Nanobody variants against an Aureimonas HIT domain-containing protein

The target is a HIT domain-containing protein from an unclassified Aureimonas, possibly a single domain of it. The site is a mostly helical surface with both hydrophobic and charged side chains.

Target sequence: MQAASDHELDARLRADTFPVLDLPLSQLLLMNDRRWPWAILVPRRPGITELFDLDEADRHQLDAEACRVAQALKTLAGAEKMNIATLGNVVRQFHLHVVARSSGDANWPAPVWGFGSRQAYSPFEAEATVARLQESLS

Starting nanobody: EVQLQASGGGLVQAGGSLRLSCAASRSIDIDYAMGWYRQAPGKQRELVASILPSGKKTYPDSVKGRFAISRDNAENTVYLQMNSLKPEDTAVYYCNTFEVFKGTFWGQGTQVTVSS

In silico complex, binder last:
Amino acid sequence: MQAASDHELDARLRADTFPVLDLPLSQLLLMNDRRWPWAILVPRRPGITELFDLDEADRHQLDAEACRVAQALKTLAGAEKMNIATLGNVVRQFHLHVVARSSGDANWPAPVWGFGSRQAYSPFEAEATVARLQESLS
Amino acid sequence: EVQLQASGGGLVQAGGSLRLSCAASRSIDIDYAMGWYRQAPGKQRELVASILPSGKKTYPDSVKGRFAISRDNAENTVYLQMNSLKPEDTAVYYCNTFEVFKGTFWGQGTQVTVSS
Repeated sequence: MQAASDHELDARLRADTFPVLDLPLSQLLLMNDRRWPWAILVPRRPGITELFDLDEADRHQLDAEACRVAQALKTLAGAEKMNIATLGNVVRQFHLHVVARSSGDANWPAPVWGFGSRQAYSPFEAEATVARLQESLS
Repeated sequence: EVQLQASGGGLVQAGGSLRLSCAASRSIDIDYAMGWYRQAPGKQRELVASILPSGKKTYPDSVKGRFAISRDNAENTVYLQMNSLKPEDTAVYYCNTFEVFKGTFWGQGTQVTVSS
């Protein structure tokens, strides 16, 4: 794995997430909202704002990484479904959401975006969650 | 669902020691992180010790060097050894367990009172 020296994580993403690990292409983040098991993949390529800004090889790699993370998250959470999506209206840097969903979770069956108020992890909960994700993906 | 039972609180003079226990209804070694918190009157609940499934332990500066968390997986029990107690350590102490992506479960509190 080789870090991209020109890549910089958007300040809002950095503020709203915890770093988990680096995959071959993507930086993996945990969204700081314990209402849902919610990871974010950010390809370590400078200047990417849309999915199509990635070349074909990187898009294939991103897809493989998204599947790997989604399977891990589904297993850890015992979830019914995975939601995978990208938006970008506020944070323009390209990032891919991977969210585990189950009947009765917050806002079910609607998407998580825009619903309610964030419920942050405590530092203890964040550390435990990051460690468990690192273990599952190593 | 894990059920937690905290015990060991009481009245102790400043400089003294107490050992709190938190017994879990099932195994605490694989998917659980355990923590001790305290809440003094009029203040917010604060973490005083945690232990991850890996065994990694964390303490805030206010208790570092005086408090020690440990775990006995065979007894499904977590301990908090509190030494060099100060009147400012007076609080209700709570244990909890956090199961990643499944939730946080709290035990009943136990009162610790440190007199000068």

Residues are numbered sequentially along each chain, not by an antibody scheme. Every structure and binding outcome here comes from computation rather than experiment. The starting nanobody is modelled against the target helix running from F124 to L133, with CDR3 also reaching target P37, L73, L76 and A77. Each variant is built on the template, the best design so far.

1. D31N+T104S is predicted to be beneficial and becomes the template. Binder D31 in CDR1 gives up a salt bridge with target R132, and T104 in CDR3 a hydrogen bond to target E125. Their replacements only graze the same partners in this model, so the contacts do not explain the gain.

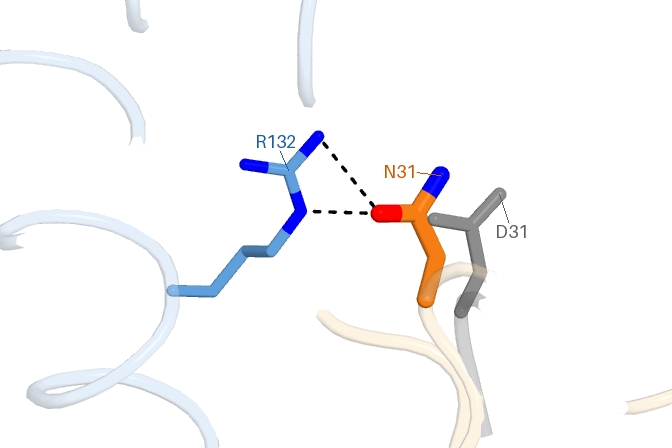
D31N beside target R132, with the old side chain gray, the new one orange and target residues blue. The close-ups each come from a single predicted structure, whose polar contacts are dashed; the description keeps to bonds found in a majority of the models.

2. A33V+F98W is predicted to be strongly deleterious and is dropped. In CDR1, V33 keeps alanine's contact with target F124 and adds A128. In CDR3, F98 lies against target E125 and A128, whereas W98 retains only E125. The larger side chains may fit poorly against the helix, though either could be responsible.

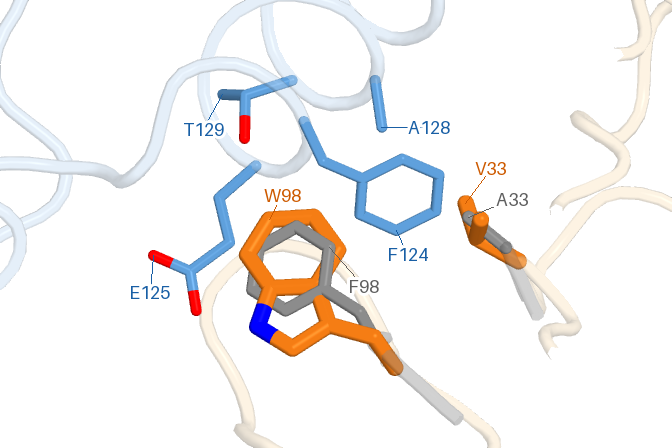
F98W and A33V with target F124, E125, A128 and T129.

3. F98Y alone is predicted to be beneficial and is carried forward. Tyrosine preserves the ring's packing against target E125 and A128 and adds a hydrogen bond to T129. The hydroxyl probably accounts for the gain, supplying a polar contact with little extra bulk.

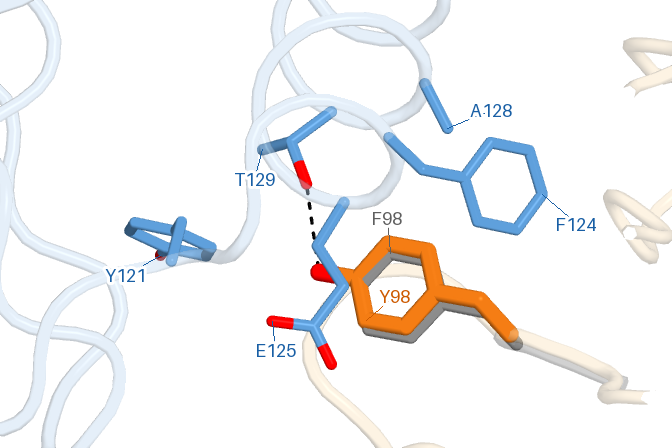
F98Y among target Y121, F124, E125, A128 and T129.

4. For N31E+A33W the prediction is strongly deleterious, and the template stands. Binder N31, which hydrogen-bonds to target R132 in the current template, becomes a glutamate with no stable contact, despite its complementary charge. W33 touches target A128 as well as F124. As with valine, that extra contact may reflect crowding.

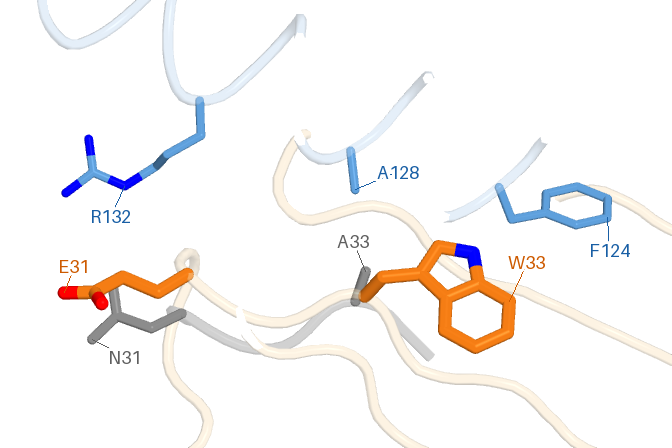
A33W and N31E near target F124, A128 and R132.

5. M34N+K57T is predicted to be beneficial, and both changes are kept. Binder position 34 in CDR1 only brushes target F124 before and after, while position 57 in CDR2 has no lasting contact either way. Binder I30 now packs against target R132, suggesting an indirect effect on how CDR1 sits.

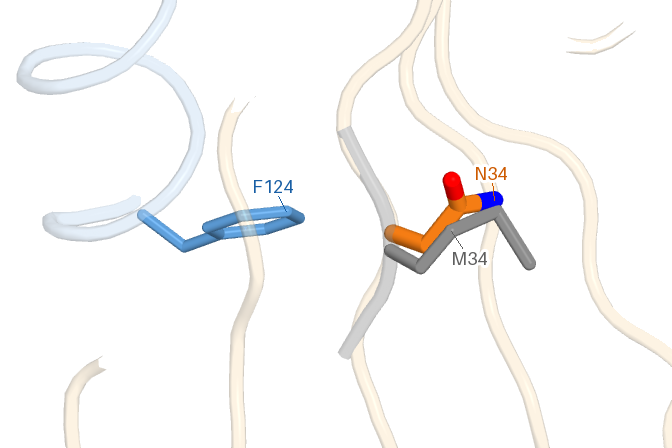
M34N next to target F124.

6. N31H+S50T+Y98F+F101D is predicted to be strongly deleterious and is set aside. The variant cannot be placed reliably on the target, so its contacts are unknown. In the template, binder N31 and Y98 hydrogen-bond to target R132 and T129, and binder S50 rests on target F124. F101 in CDR3 nestles among target L30, P37, L73, L76, A77, T129 and L133. A charge in that hydrophobic pocket is a plausible cause, but it is not isolated.

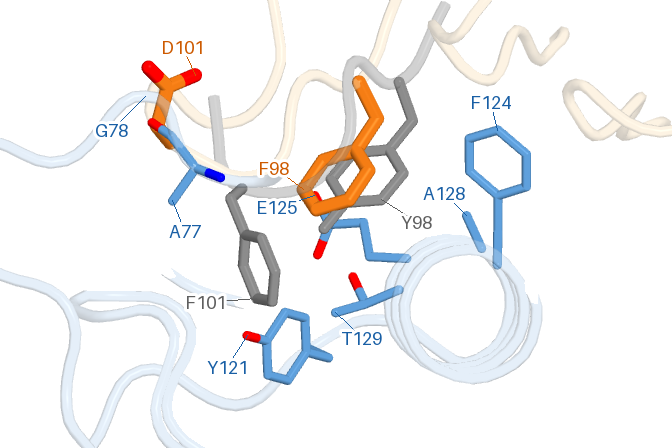
F101D and Y98F with target residues including A77, E125, A128 and T129.

7. The single change L52T is predicted to be strongly deleterious, so leucine stays. In CDR2, L52 packs against target E127 and A128, while threonine hardly reaches E127. The shorter, more polar side chain apparently cannot cover this stretch of helix.

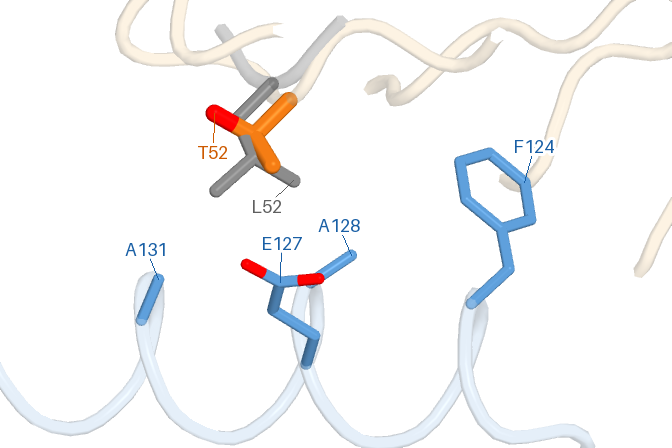
L52T facing target F124, E127, A128 and A131.

8. N96W+Y98Q has a strongly deleterious predicted effect and is discarded. No dependable binding geometry emerges. In the template's CDR3, N96 skims target F124, and Y98 engages target E125, A128 and T129. Losing the ring at 98, adding bulk at 96, or both could disrupt the fit.

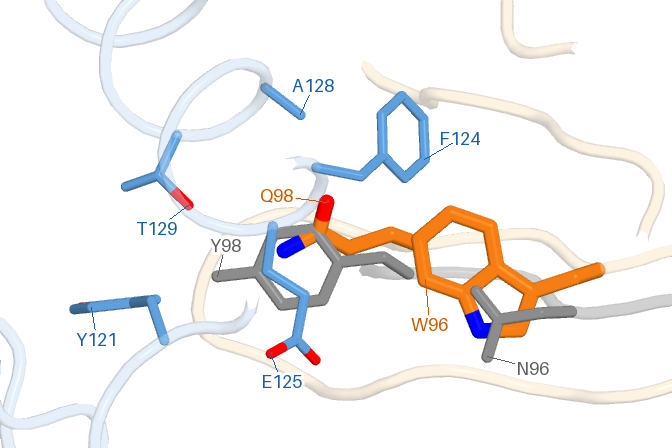
Y98Q and N96W with target Y121, F124, E125, A128 and T129.

9. Y98P+F101Y is predicted to be strongly deleterious, leaving the template unchanged. The modelled complex is again too uncertain to read. Proline removes the ring and hydroxyl that meet the target helix and may distort CDR3, while Y101 would bring a hydroxyl into the largely nonpolar pocket. Their effects cannot be separated.

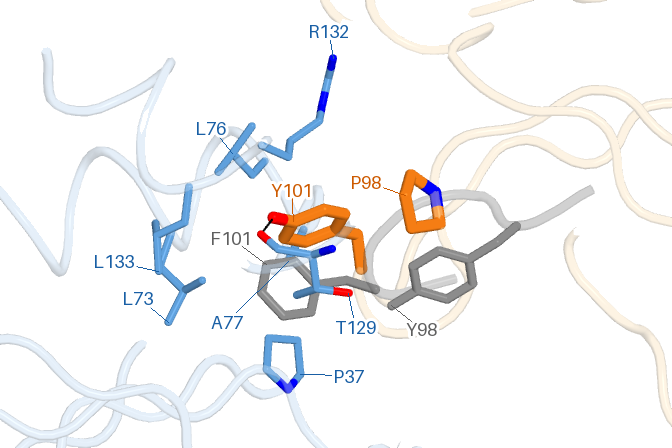
F101Y and Y98P with target residues including P37, L73, L76, T129 and L133.

10. With I28F+I30A+S54N+E99L the prediction is beneficial, and all four changes enter the template. Binder positions 28 (CDR1), 54 (CDR2) and 99 (CDR3) have no persistent target contact before or after. A30 only grazes target R132, where I30 packs against it. The contacts leave this improvement unexplained.

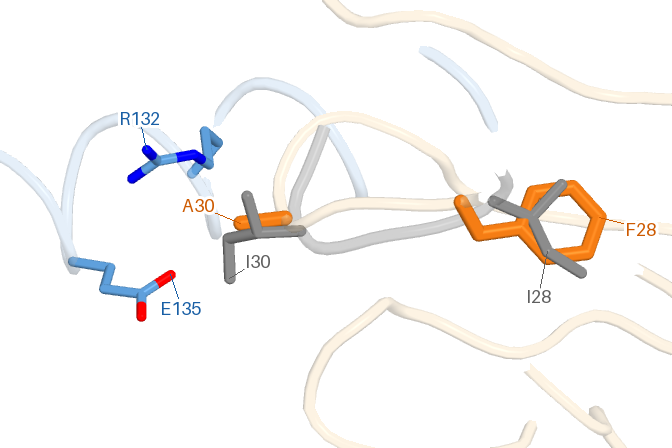
I30A and I28F near target R132 and E135.

11. A33W+K56H is predicted to be strongly deleterious and is not kept. Binder W33 extends beyond alanine's partner, target F124, to A128 and A131, while binder L52 loses its contact with A128. In CDR2, H56 forfeits lysine's salt bridge with target E127. Tryptophan may push L52 off the helix, although the lost charge pair could also matter.

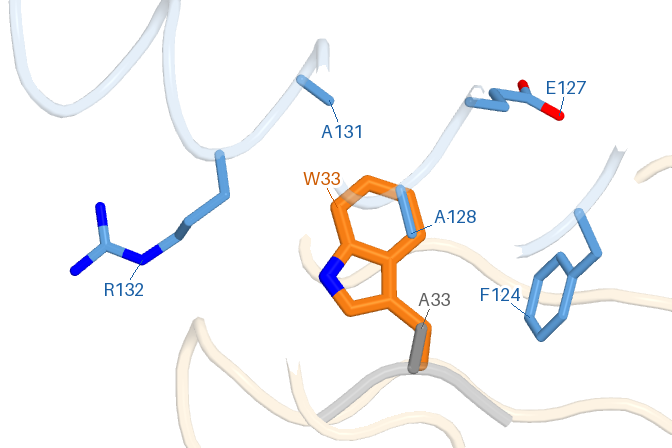
A33W against target F124, E127, A128, A131 and R132.

12. N96L+F101I is predicted to be deleterious, and the template is retained. Binder I101 still meets target P37, L76, A77 and T129 but no longer reaches L30, L73 or L133. Binder L96 and Y98 gain packing with target F124, and binder V100 with target L76 and A128. These additions seem not to compensate for a partly emptied pocket.

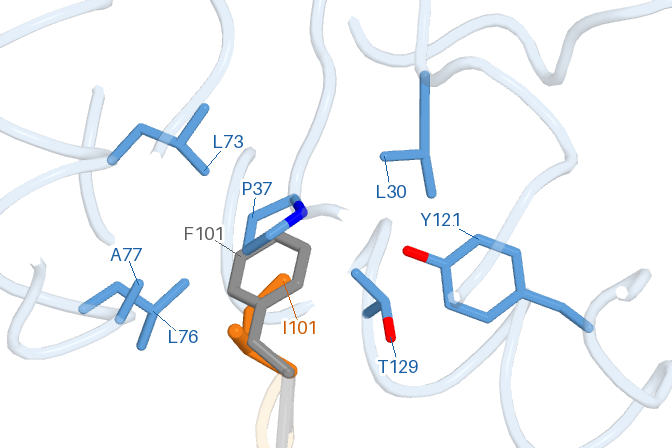
F101I among target L30, P37, L73, L76, A77, Y121 and T129.

13. N31L+Y98V comes out as deleterious in the prediction and is dropped. Binder L31 replaces the hydrogen bond to target R132 with packing. V98 touches target F124 and E125 but loses tyrosine's A128 contact and its hydrogen bond to T129. The salt bridge from binder K56 to target E127 also disappears, as does a hydrogen bond that the template's S104 makes to target E125. The combined loss of polar contacts may explain the decline.

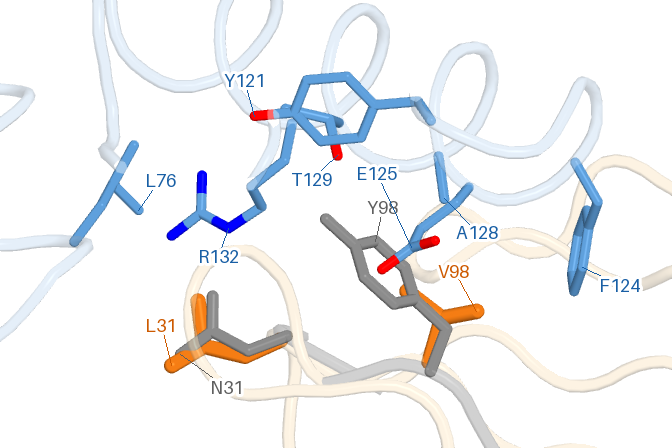
Y98V and N31L with target residues including F124, E125, T129 and R132.

14. A30L+Y98W+F101N+K102S is predicted to be strongly deleterious and goes no further. Binder position 30 still just brushes target R132, and W98 keeps target E125 and the T129 hydrogen bond while exchanging A128 for Y121. Of the pocket residues, binder N101 contacts only A77, packing there and hydrogen-bonding to its backbone. S102 in CDR3 loses lysine's bond to that same backbone, and binder V100 trades target R132 for L76. Vacating the pocket is a likely contributor.

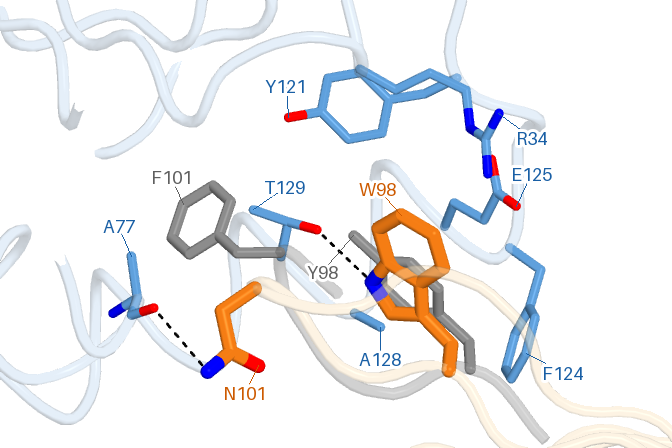
F101N and Y98W with target residues including A77, Y121, E125 and T129.

15. S50G+P53G is predicted to be beneficial and becomes the template. In CDR2, G50 largely gives up serine's contact with target F124, and position 53 has no stable partner in either form. However, binder L47 in the framework and L52 now pack against F124, and binder N54 hydrogen-bonds to target E135. The glycines may provide room and flexibility for their neighbours to settle onto the helix.

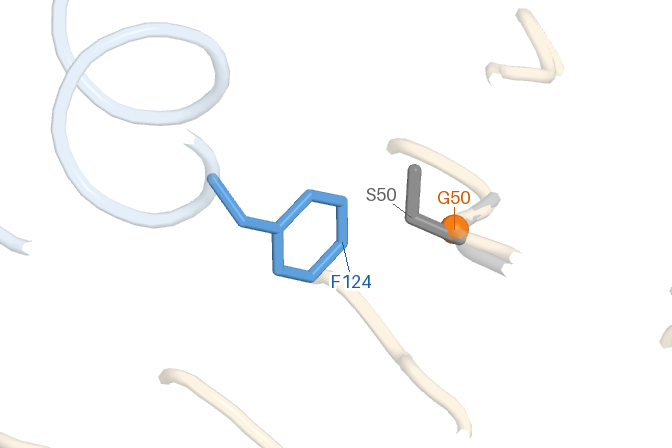
S50G beside target F124.

Variant 15 is the best design overall, with predicted binding far better than that of the starting nanobody. It carries I28F+I30A+D31N+M34N+S50G+P53G+S54N+K57T+F98Y+E99L+T104S.

Final nanobody: EVQLQASGGGLVQAGGSLRLSCAASRSFDANYANGWYRQAPGKQRELVAGILGNGKTTYPDSVKGRFAISRDNAENTVYLQMNSLKPEDTAVYYCNTYLVFKGSFWGQGTQVTVSS

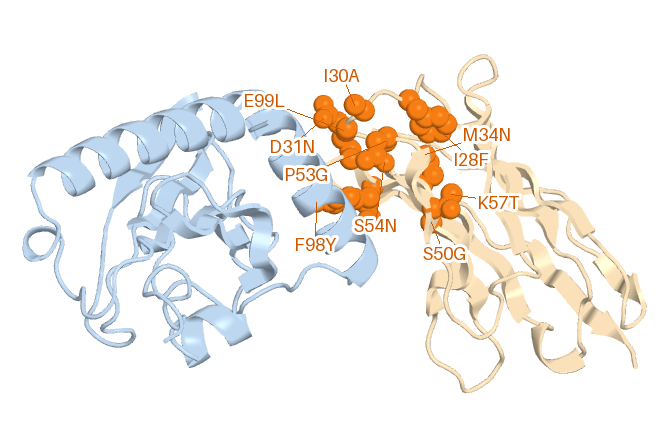
The whole final complex, with the target pale blue, the binder pale orange and side chains that differ from the start as orange spheres.

For this target, the predictions favor a binder anchored by two CDR3 aromatics. Phenylalanine at 101 fills the hydrophobic pocket around target L73, L76 and L133. Tyrosine at 98 lies on target E125 and A128 and hydrogen-bonds to T129. Between them, binder V100 packs against target T129 and R132.

Along the helix, the models favor leucine at binder position 52 and a small residue, alanine, at 33. Together with binder L47 and T58, these surround target F124, apparently helped by the glycine pair at 50 and 53. Polar side chains complete the interface with hydrogen bonds from binder N31, N54, K102 and S104 to target R132, E135, the A77 backbone and E125, respectively.

The predictions argue most directly against replacing binder L52 with a short polar residue such as threonine. They also disfavor enlarging A33, replacing F101 or moving away from Y98, although those changes appear only in combination with others. Extra contacts elsewhere do not rescue the variants that disturb these positions.